# Mutating a nanobody against a bacterial ankyrin repeat protein

The target was a bacterial ankyrin repeat domain-containing protein.

Target sequence: MQNRELPPPIDPAVVREYVLNAHGDLARVEQLIAQEPRLVNAVWDWGGGDWESGLGAAAHTGRKEIARFLLAHGARIDLFAAAMLDQLEIVRATLEAFPSALHVPGPHGIPLLAHAKIGGADSVVAHLEALLSREEQ

Starting nanobody (VHH), numbered sequentially along the chain: QVQLAESGGGLVQPGGSLRLSCSASGGIDLLIDMGWYRQAPGKQRELVASIYMYNPKVTNYADSVKGRFTISRDNVEKRVYLEMNNLKPEDTAVYYCNARVLRVNYWGQGTQVTVSS

Here is the predicted structure of the unmutated complex.
């Protein structure tokens, strides 16, 4: 049985450009994904282990149009994007299973609650604030 | 290198108003938030107000300044303003501009605000 040949890794410069533009430039993201669809789940280390995916960039910037485009093209949903998009059932279930996730920051050290606030995700904000208030007691 | 230029401090009577300004330049791609911290003599530096650069409606205020202070920003010029109204003697401190780029915090040199009758 012959080993499969893999294509070369995507150029790191292209990965960086993709993640950078996922912070606010839908048109450029669309172009890059059209040219290389396998970018959709690419992740970039900004340094010091500050890893960020394109969906992660769209999540903390509140760019719902970019987040939905990436999800439609196979981006893997995560807790932070779910919070920004007001996906309460995903957030609740995740925190019930893994309560410590409440305090694990997203890219750039941005808290989970901040993602929900950026997205105007009122139900997730209310849920997270209730959890945080209980811990203060 | 990220550089912060602050202005607007001074001496004011209780009940007075001041406006602080801070601009960020150099290396500021992915500027996450900006804000103001203050430090009174013998006290720890504390958050006064912060604003998210991607959505100006996302702000945070110290309880002691809510309703009296307002933070705002000009994203084109990467500038943040702190409007301080109804100033009290306990607001006396050195006020430091803060900018966070990715995970790194940058600080201004500080500007003195003194509220004295």
């Amino acid at each position: 049985m012959q080993n499969r040949e893999l294509p070369p890794p995507i150029d790191p410069a292209v990965v960086r450009e993709y993640v950078l533009n996922a912070h606010g430039d839908l048109a450029r993201v669309e172009q890059l994904i059209a040219q290389e669809p396998r970018l959709v789940n690419a992740v970039w280390d900004w340094g010091g282990g500050d890893w960020e995916s394109g969906l992660g960039a769209a999540a903390h910037t509140g760019r719902k149009e970019i987040a939905r485009f990436l999800l439609a093209h196979g981006a893997r949903i995560d807790l932070f994007a779910a919070a920004m998009l007001d996906q309460l059932e995903i957030v609740r279930a995740t925190l019930e299973a893994f309560p410590s996730a409440l305090h694990v920051p997203g890219p750039h050290g941005i808290p989970l609650l901040a993602h929900a606030k950026i997205g105007g995700a009122d139900s997730v904000v209310a849920h997270l604030e209730a959890l945080l208030s209980r811990e203060e007691q | 290198q990220v550089q912060l230029a602050e202005s607007g401090g001074g001496l004011v009577q209780p009940g007075g108003s001041l406006r602080l300004s801070c601009s960020a330049s150099g290396g500021i791609d992915l500027l996450i938030d900006m804000g103001w911290y203050r430090q009174a003599p013998g006290k720890q530096r504390e958050l006064v107000a912060s604003i998210y650069m991607y959505n100006p409606k996302v702000t945070n205020y110290a309880d002691s300044v809510k309703g009296r202070f307002t933070i705002s920003r000009d994203n084109v010029e990467k500038r943040v303003y702190l409007e301080m109204n109804n100033l009290k003697p306990e607001d006396t401190a050195v006020y430091y501009c803060n900018a966070r780029v990715l995970r790194v915090n940058y600080w201004g040199q500080g500007t003195q605000v003194t509220v004295s009758s």

However plausible, all structures and binding effects reported here were computed, not measured.

## 1. L102Y

Binder residue L102, in CDR3, lay against target W46 and H108. The L102Y substitution was predicted to reduce affinity for the target sharply. No reliable bound structure emerged, so the tyrosine's contacts were unknown. Its large, rigid ring may have been hard to fit beside the target's tryptophan and histidine. The starting sequence remained the parent.

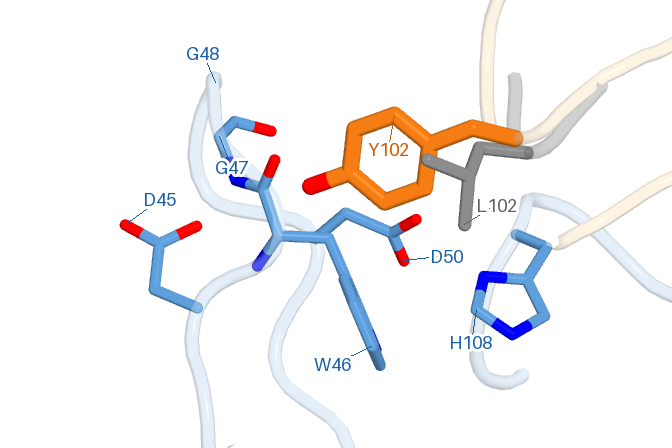
L102Y laid onto the parent's pose, with the old side chain in gray, the new one in orange and target residues, including W46, D50 and H108, in blue. Only one of the repeated predictions is pictured each time, with dashes for its possible hydrogen bonds; only those that persist from model to model count as bonds in the text.

## 2. D29E/R103K

Binder D29, in CDR1, had no stable contact, while R103, in CDR3, touched target D50 and H108 and formed a salt bridge with D50. D29E/R103K was predicted to be favorable for binding, and this design became the parent.

E29 formed a salt bridge with target R16 and rested on L20. K103 stayed against target D50 and H108, without the salt bridge. Glutamate's extra methylene may have supplied useful reach, but the mutations came together, so neither could be credited alone.

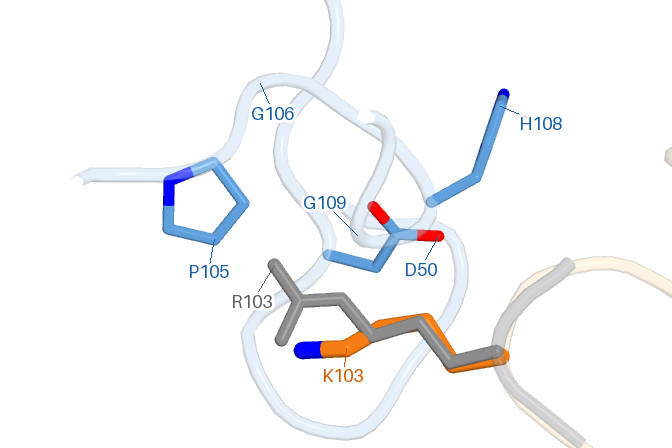
R103K beside target D50, H108 and G109.

## 3. L102K

The leucine at binder position 102 sat against the rings of target W46 and H108. The takeaway for L102K was that predicted binding held roughly steady.

K102 kept the contact with target W46 but lost H108. Elsewhere, binder R100 gained a hydrogen bond to the backbone of target G109, and K103 to that of target G48. Lysine's flexible hydrocarbon stem probably stood in for part of the leucine, with the new bonds perhaps making up the difference. The mutation was not carried forward.

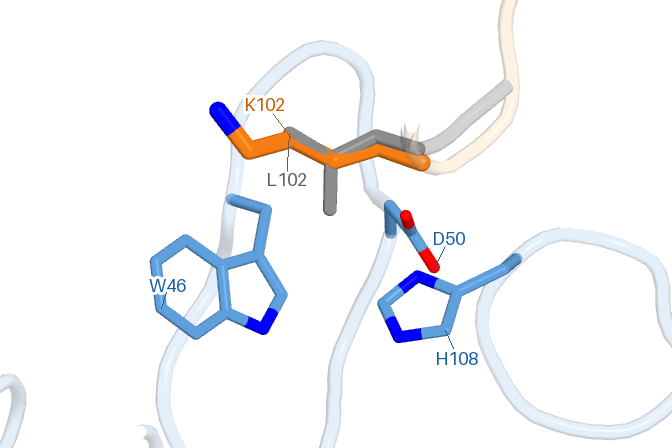
L102K with target W46, D50 and H108.

## 4. Y52S

Binder Y52, in CDR2, hydrogen-bonded to the side chain and backbone of target H60 and lay against H60, I110 and I118. Grafting Y52S onto the parent loosened its modelled grip on the target.

Serine only grazed target I118. Binder N55 also lost its hydrogen bond to the I118 backbone, and binder V58 came away from target K117. Serine retained a hydroxyl but was probably too short to replace a ring that covered this patch and steadied the loop. Y52 was kept.

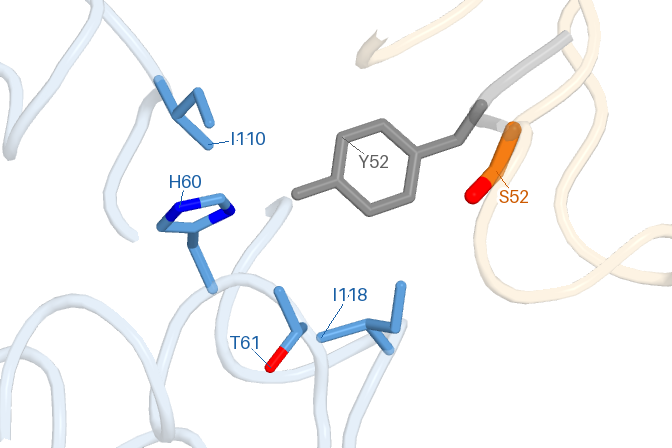
Y52S with target H60, T61, I110 and I118.

## 5. R100K

Binder R100, in CDR3, formed a hydrogen bond to the backbone of target H108. The R100K substitution reduced the computed affinity for the target.

Lysine preserved that bond, and the losses appeared in CDR2: Y52 left target I110, N55 lost its bond to the target I118 backbone, and V58 left target K117. Arginine's broad guanidinium group may have held the nanobody in an orientation that positive charge alone could not maintain. The parent was unchanged.

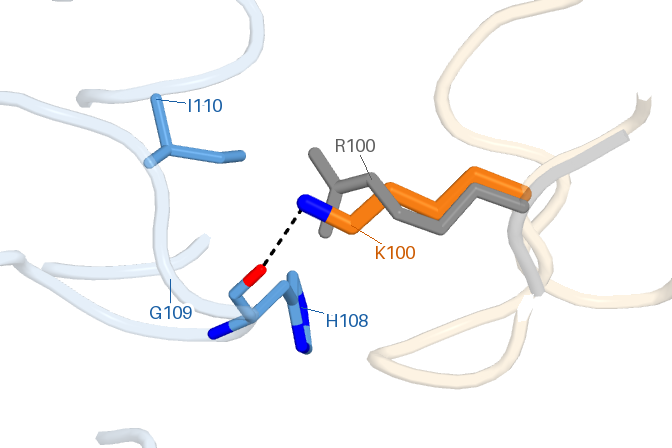
R100K next to target H108, G109 and I110.

## 6. I32P

Binder I32, in CDR1, nestled against target H108 and I110. I32P was predicted to be strongly unfavorable for binding. The design could not be placed on the target with confidence, leaving no contacts to explain the result. Proline restricts the backbone and lacks an amide hydrogen, so it may have distorted the loop as well as removing isoleucine's hydrophobic reach. I32 stayed.

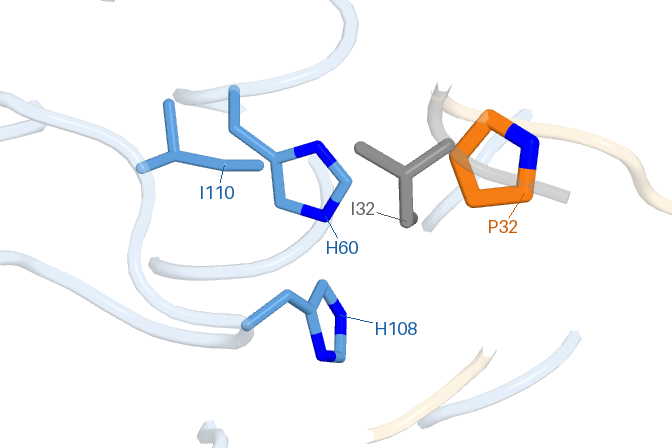
I32P laid onto the parent's pose, near target H60, H108 and I110.

## 7. Y54V

Binder Y54, in CDR2, rested on target H60 and T61. For Y54V, the takeaway was that predicted binding improved, and this design became the parent.

V54 touched target T61 and I118, and binder Y52 gained contact with target A114. The improvement came even though Y52 lost its hydrogen bonds to target H60 and E29 lost its salt bridge with target R16. The compact valine may have let CDR2 settle onto the nonpolar surface around A114 and I118, with the better fit outweighing the lost polar bonds.

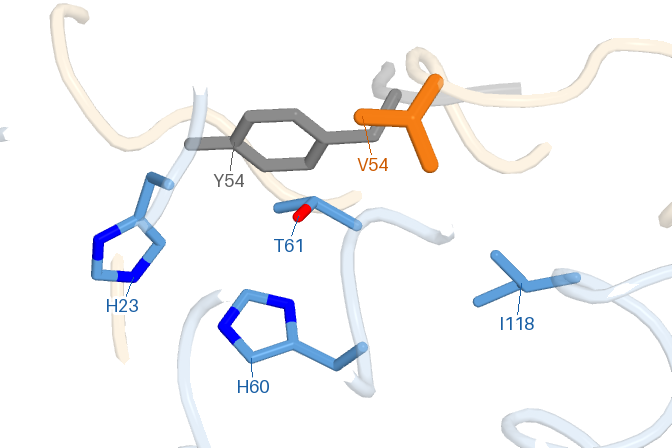
Y54V among target H23, H60, T61 and I118.

## 8. I32S/L102S

Binder I32 contacted target H108 and I110, and binder L102 contacted target W46 and H108. Adding I32S/L102S to the parent greatly weakened its predicted hold on the target.

No dependable binding arrangement was found. The small, polar serines probably stripped away the hydrophobic cover around target H108, although the share due to each mutation was unknown. Neither was retained.

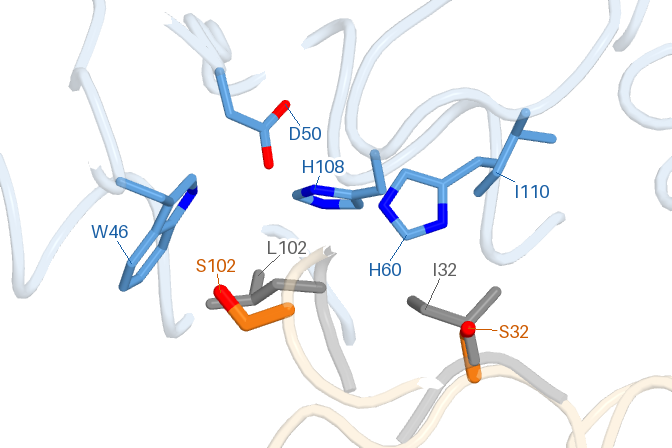
I32S/L102S laid onto the parent's pose, with target W46, H108 and I110.

## 9. K103R/N105H

In the binder's CDR3, K103 lay against target D50 and H108, while N105 made no lasting contact. The K103R/N105H substitutions were predicted to enhance affinity for the target, and both passed into the new parent.

The restored arginine still touched target D50 and H108 and added a hydrogen bond to the G48 backbone, though its original salt bridge did not return. Binder R100 gained a bond to the target G109 backbone, and Y52 lost contact with target I110. H105 had no stable partner on the target. The contacts suggested that arginine anchored CDR3 more firmly, but an indirect contribution from histidine could not be excluded.

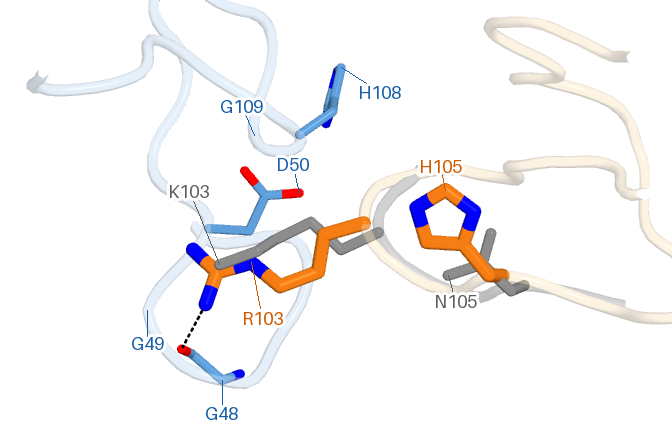
K103R/N105H with target G48, D50, H108 and G109.

## 10. V54Q/R100K

Binder V54 sat against target T61 and I118, and R100 hydrogen-bonded to the target backbone at H108 and G109. V54Q/R100K was computed to be highly unfavorable for binding.

Q54 exchanged valine's contacts for a hydrogen bond to target R63, while K100 held target H108 but not G109. R100K alone had already been detrimental in design 5, and losing the nonpolar contact at position 54 plausibly added to the cost. The parents differed, however, so the effects could not be cleanly separated. Both mutations were dropped.

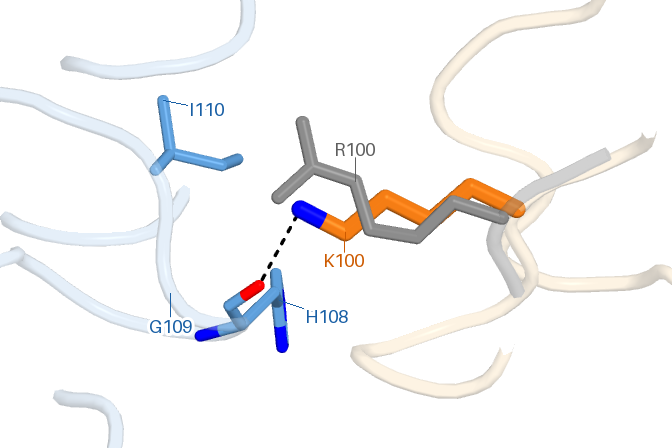
R100K alongside target H108, G109 and I110.

## 11. M53G/L102K

Binder M53, in CDR2, had no persistent target contact, whereas L102 touched target W46 and H108. The takeaway for M53G/L102K was that predicted binding deteriorated severely.

The bound position was too uncertain to yield contacts. Because L102K had been about neutral in design 3, one possibility was that glycine made CDR2 too flexible or removed internal support. M53G was never tested alone, though, and lysine might have been less well tolerated in this background. The parent stood.

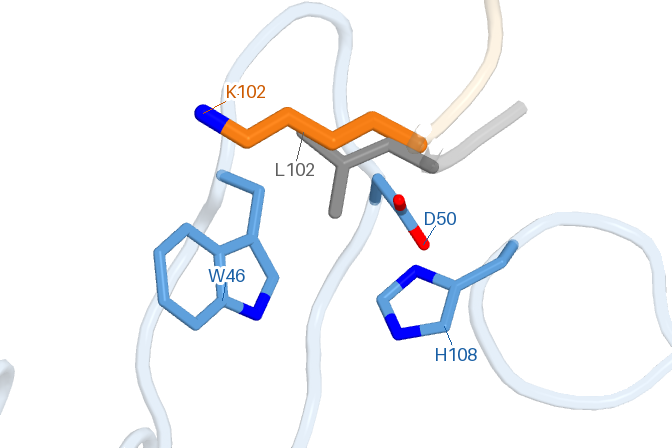
L102K laid onto the parent's pose, beside target W46, D50 and H108.

## 12. R100K/L102K

Binder R100 bonded to the backbone of target H108 and G109, and nearby L102 leaned on target W46 and H108. Grafting R100K/L102K onto the parent markedly loosened its predicted grip.

K100 kept only target H108, and K102 only target W46. Binder V54 also lost its contacts with target T61 and I118. In design 3, L102K had been accompanied by a new bond from R100 to target G109. That possible compensation was absent here, which may explain why the pair fared so poorly. Neither mutation was kept.

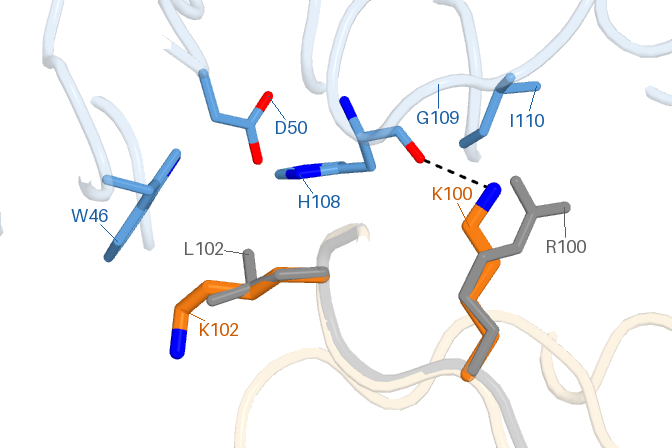
R100K/L102K with target W46, H108 and G109.

## 13. N55Y

Binder N55, in CDR2, made a hydrogen bond to the backbone of target I118. The N55Y substitution greatly reduced the expected affinity for the target. No trustworthy complex was obtained, so the cause remained uncertain. A short amide suits a close approach to the backbone, and tyrosine was probably too bulky to occupy that space or reproduce the bond. The parent kept N55.

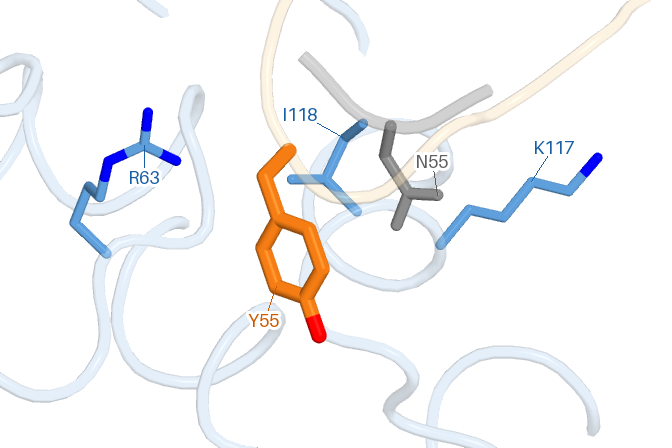
N55Y near target R63, K117 and I118.

## 14. L30T/R103N

Binder L30, in CDR1, lay across target L20, H23 and W46. R103 touched target D50 and H108 and bonded to the G48 backbone. L30T/R103N was predicted to be very unfavorable for binding.

T30 reached only target H23. N103 stayed on target D50, lost H108 and bonded to the backbone of G47 instead of G48. Binder N55 gained a bond to the target K117 backbone, but E29, I32 and V54 came away from target L20, H108 and I118, respectively. Shortening both side chains probably unsettled the wider interface, with neither mutation singled out as the cause. The design was set aside.

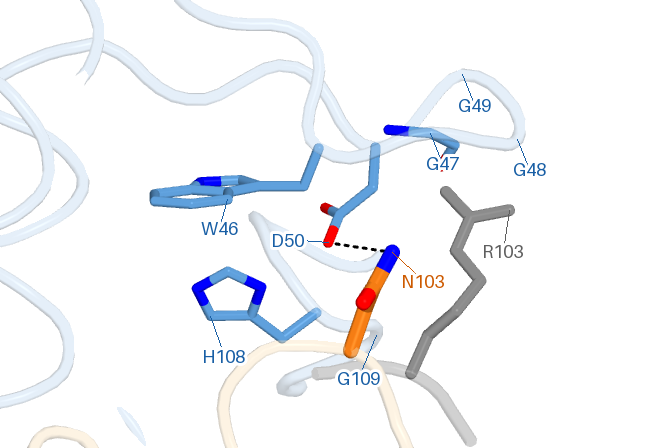
R103N among target G47, G48, D50 and H108.

## 15. E29D/V58F

Binder E29 touched target L20, and V58, in CDR2, rested against target K117 and I118. For E29D/V58F, the takeaway was that modelled binding deteriorated steeply.

D29 formed a salt bridge with target R16 and touched W46, while F58 kept valine's partners. Binder L30 traded target L20 for H108, and I32 lost target I110. Y52 regained its hydrogen bonds to target H60 but left A114. The bulkier phenylalanine, the shorter acid or both may have shifted the nanobody, sacrificing nonpolar contacts that the added polar bonds could not replace. The parent was retained.

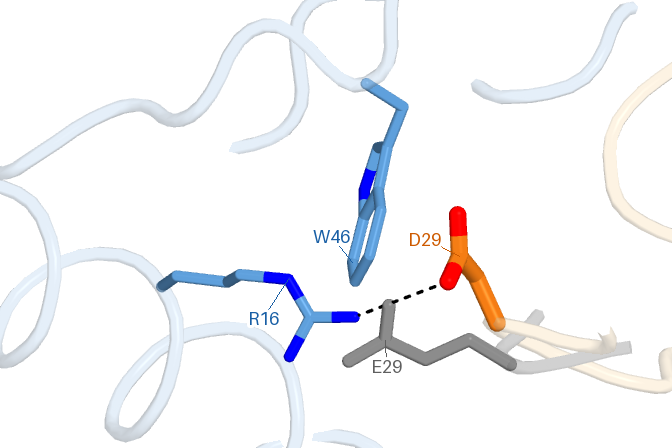
E29D with target R16 and W46, the parent laid onto the new pose.

## The final design

Design 9 was the best overall, differing from the start by D29E/Y54V/N105H, since position 103 had returned to arginine. It was predicted to bind far better than the starting nanobody, with moderate confidence in the modelled interface.

Final sequence: QVQLAESGGGLVQPGGSLRLSCSASGGIELLIDMGWYRQAPGKQRELVASIYMVNPKVTNYADSVKGRFTISRDNVEKRVYLEMNNLKPEDTAVYYCNARVLRVHYWGQGTQVTVSS

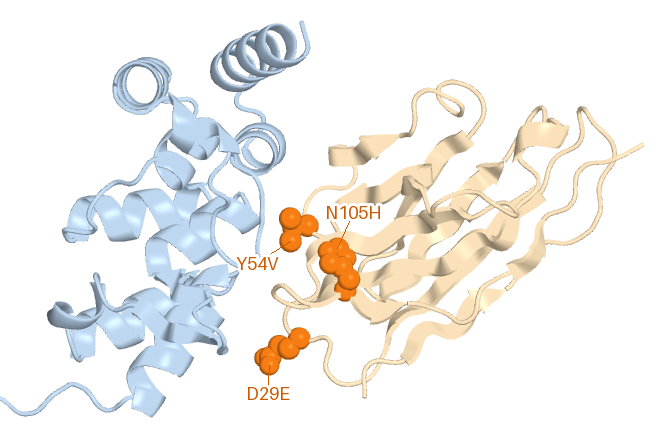
The whole final complex, with the target in pale blue, the binder in pale orange and the D29E/Y54V/N105H side chains as orange spheres.

## What this target wants from a binder

The predictions favored aliphatic side chains around target W46 and H108, supplied by binder L30, I32 and L102. Lysine was tolerated at 102 as a lone mutation, though not in either combination tested. Beside this core, they favored arginine at binder position 100, bonding to the target backbone at H108 and G109. R103 near target G48 and D50, E29 on target L20 and the noncontacting H105 also belonged to the best design, but their evidence came only from paired mutations.

Around target I118, the predictions favored a close-fitting CDR2, with a large aromatic at 52, a compact hydrophobic residue at 54, a short amide at 55 and, less certainly, valine at 58.

They argued against binder tyrosine at 55 or 102, proline at 32, serine at 52 and lysine at 100. Paired mutations also cast doubt on small polar residues at 30, 32 and 102, glycine at 53 and glutamine at 54. Overall, the predictions favored preserving nonpolar fit and hydrogen bonds to the target's glycine-containing loops over gaining polar contacts at their expense.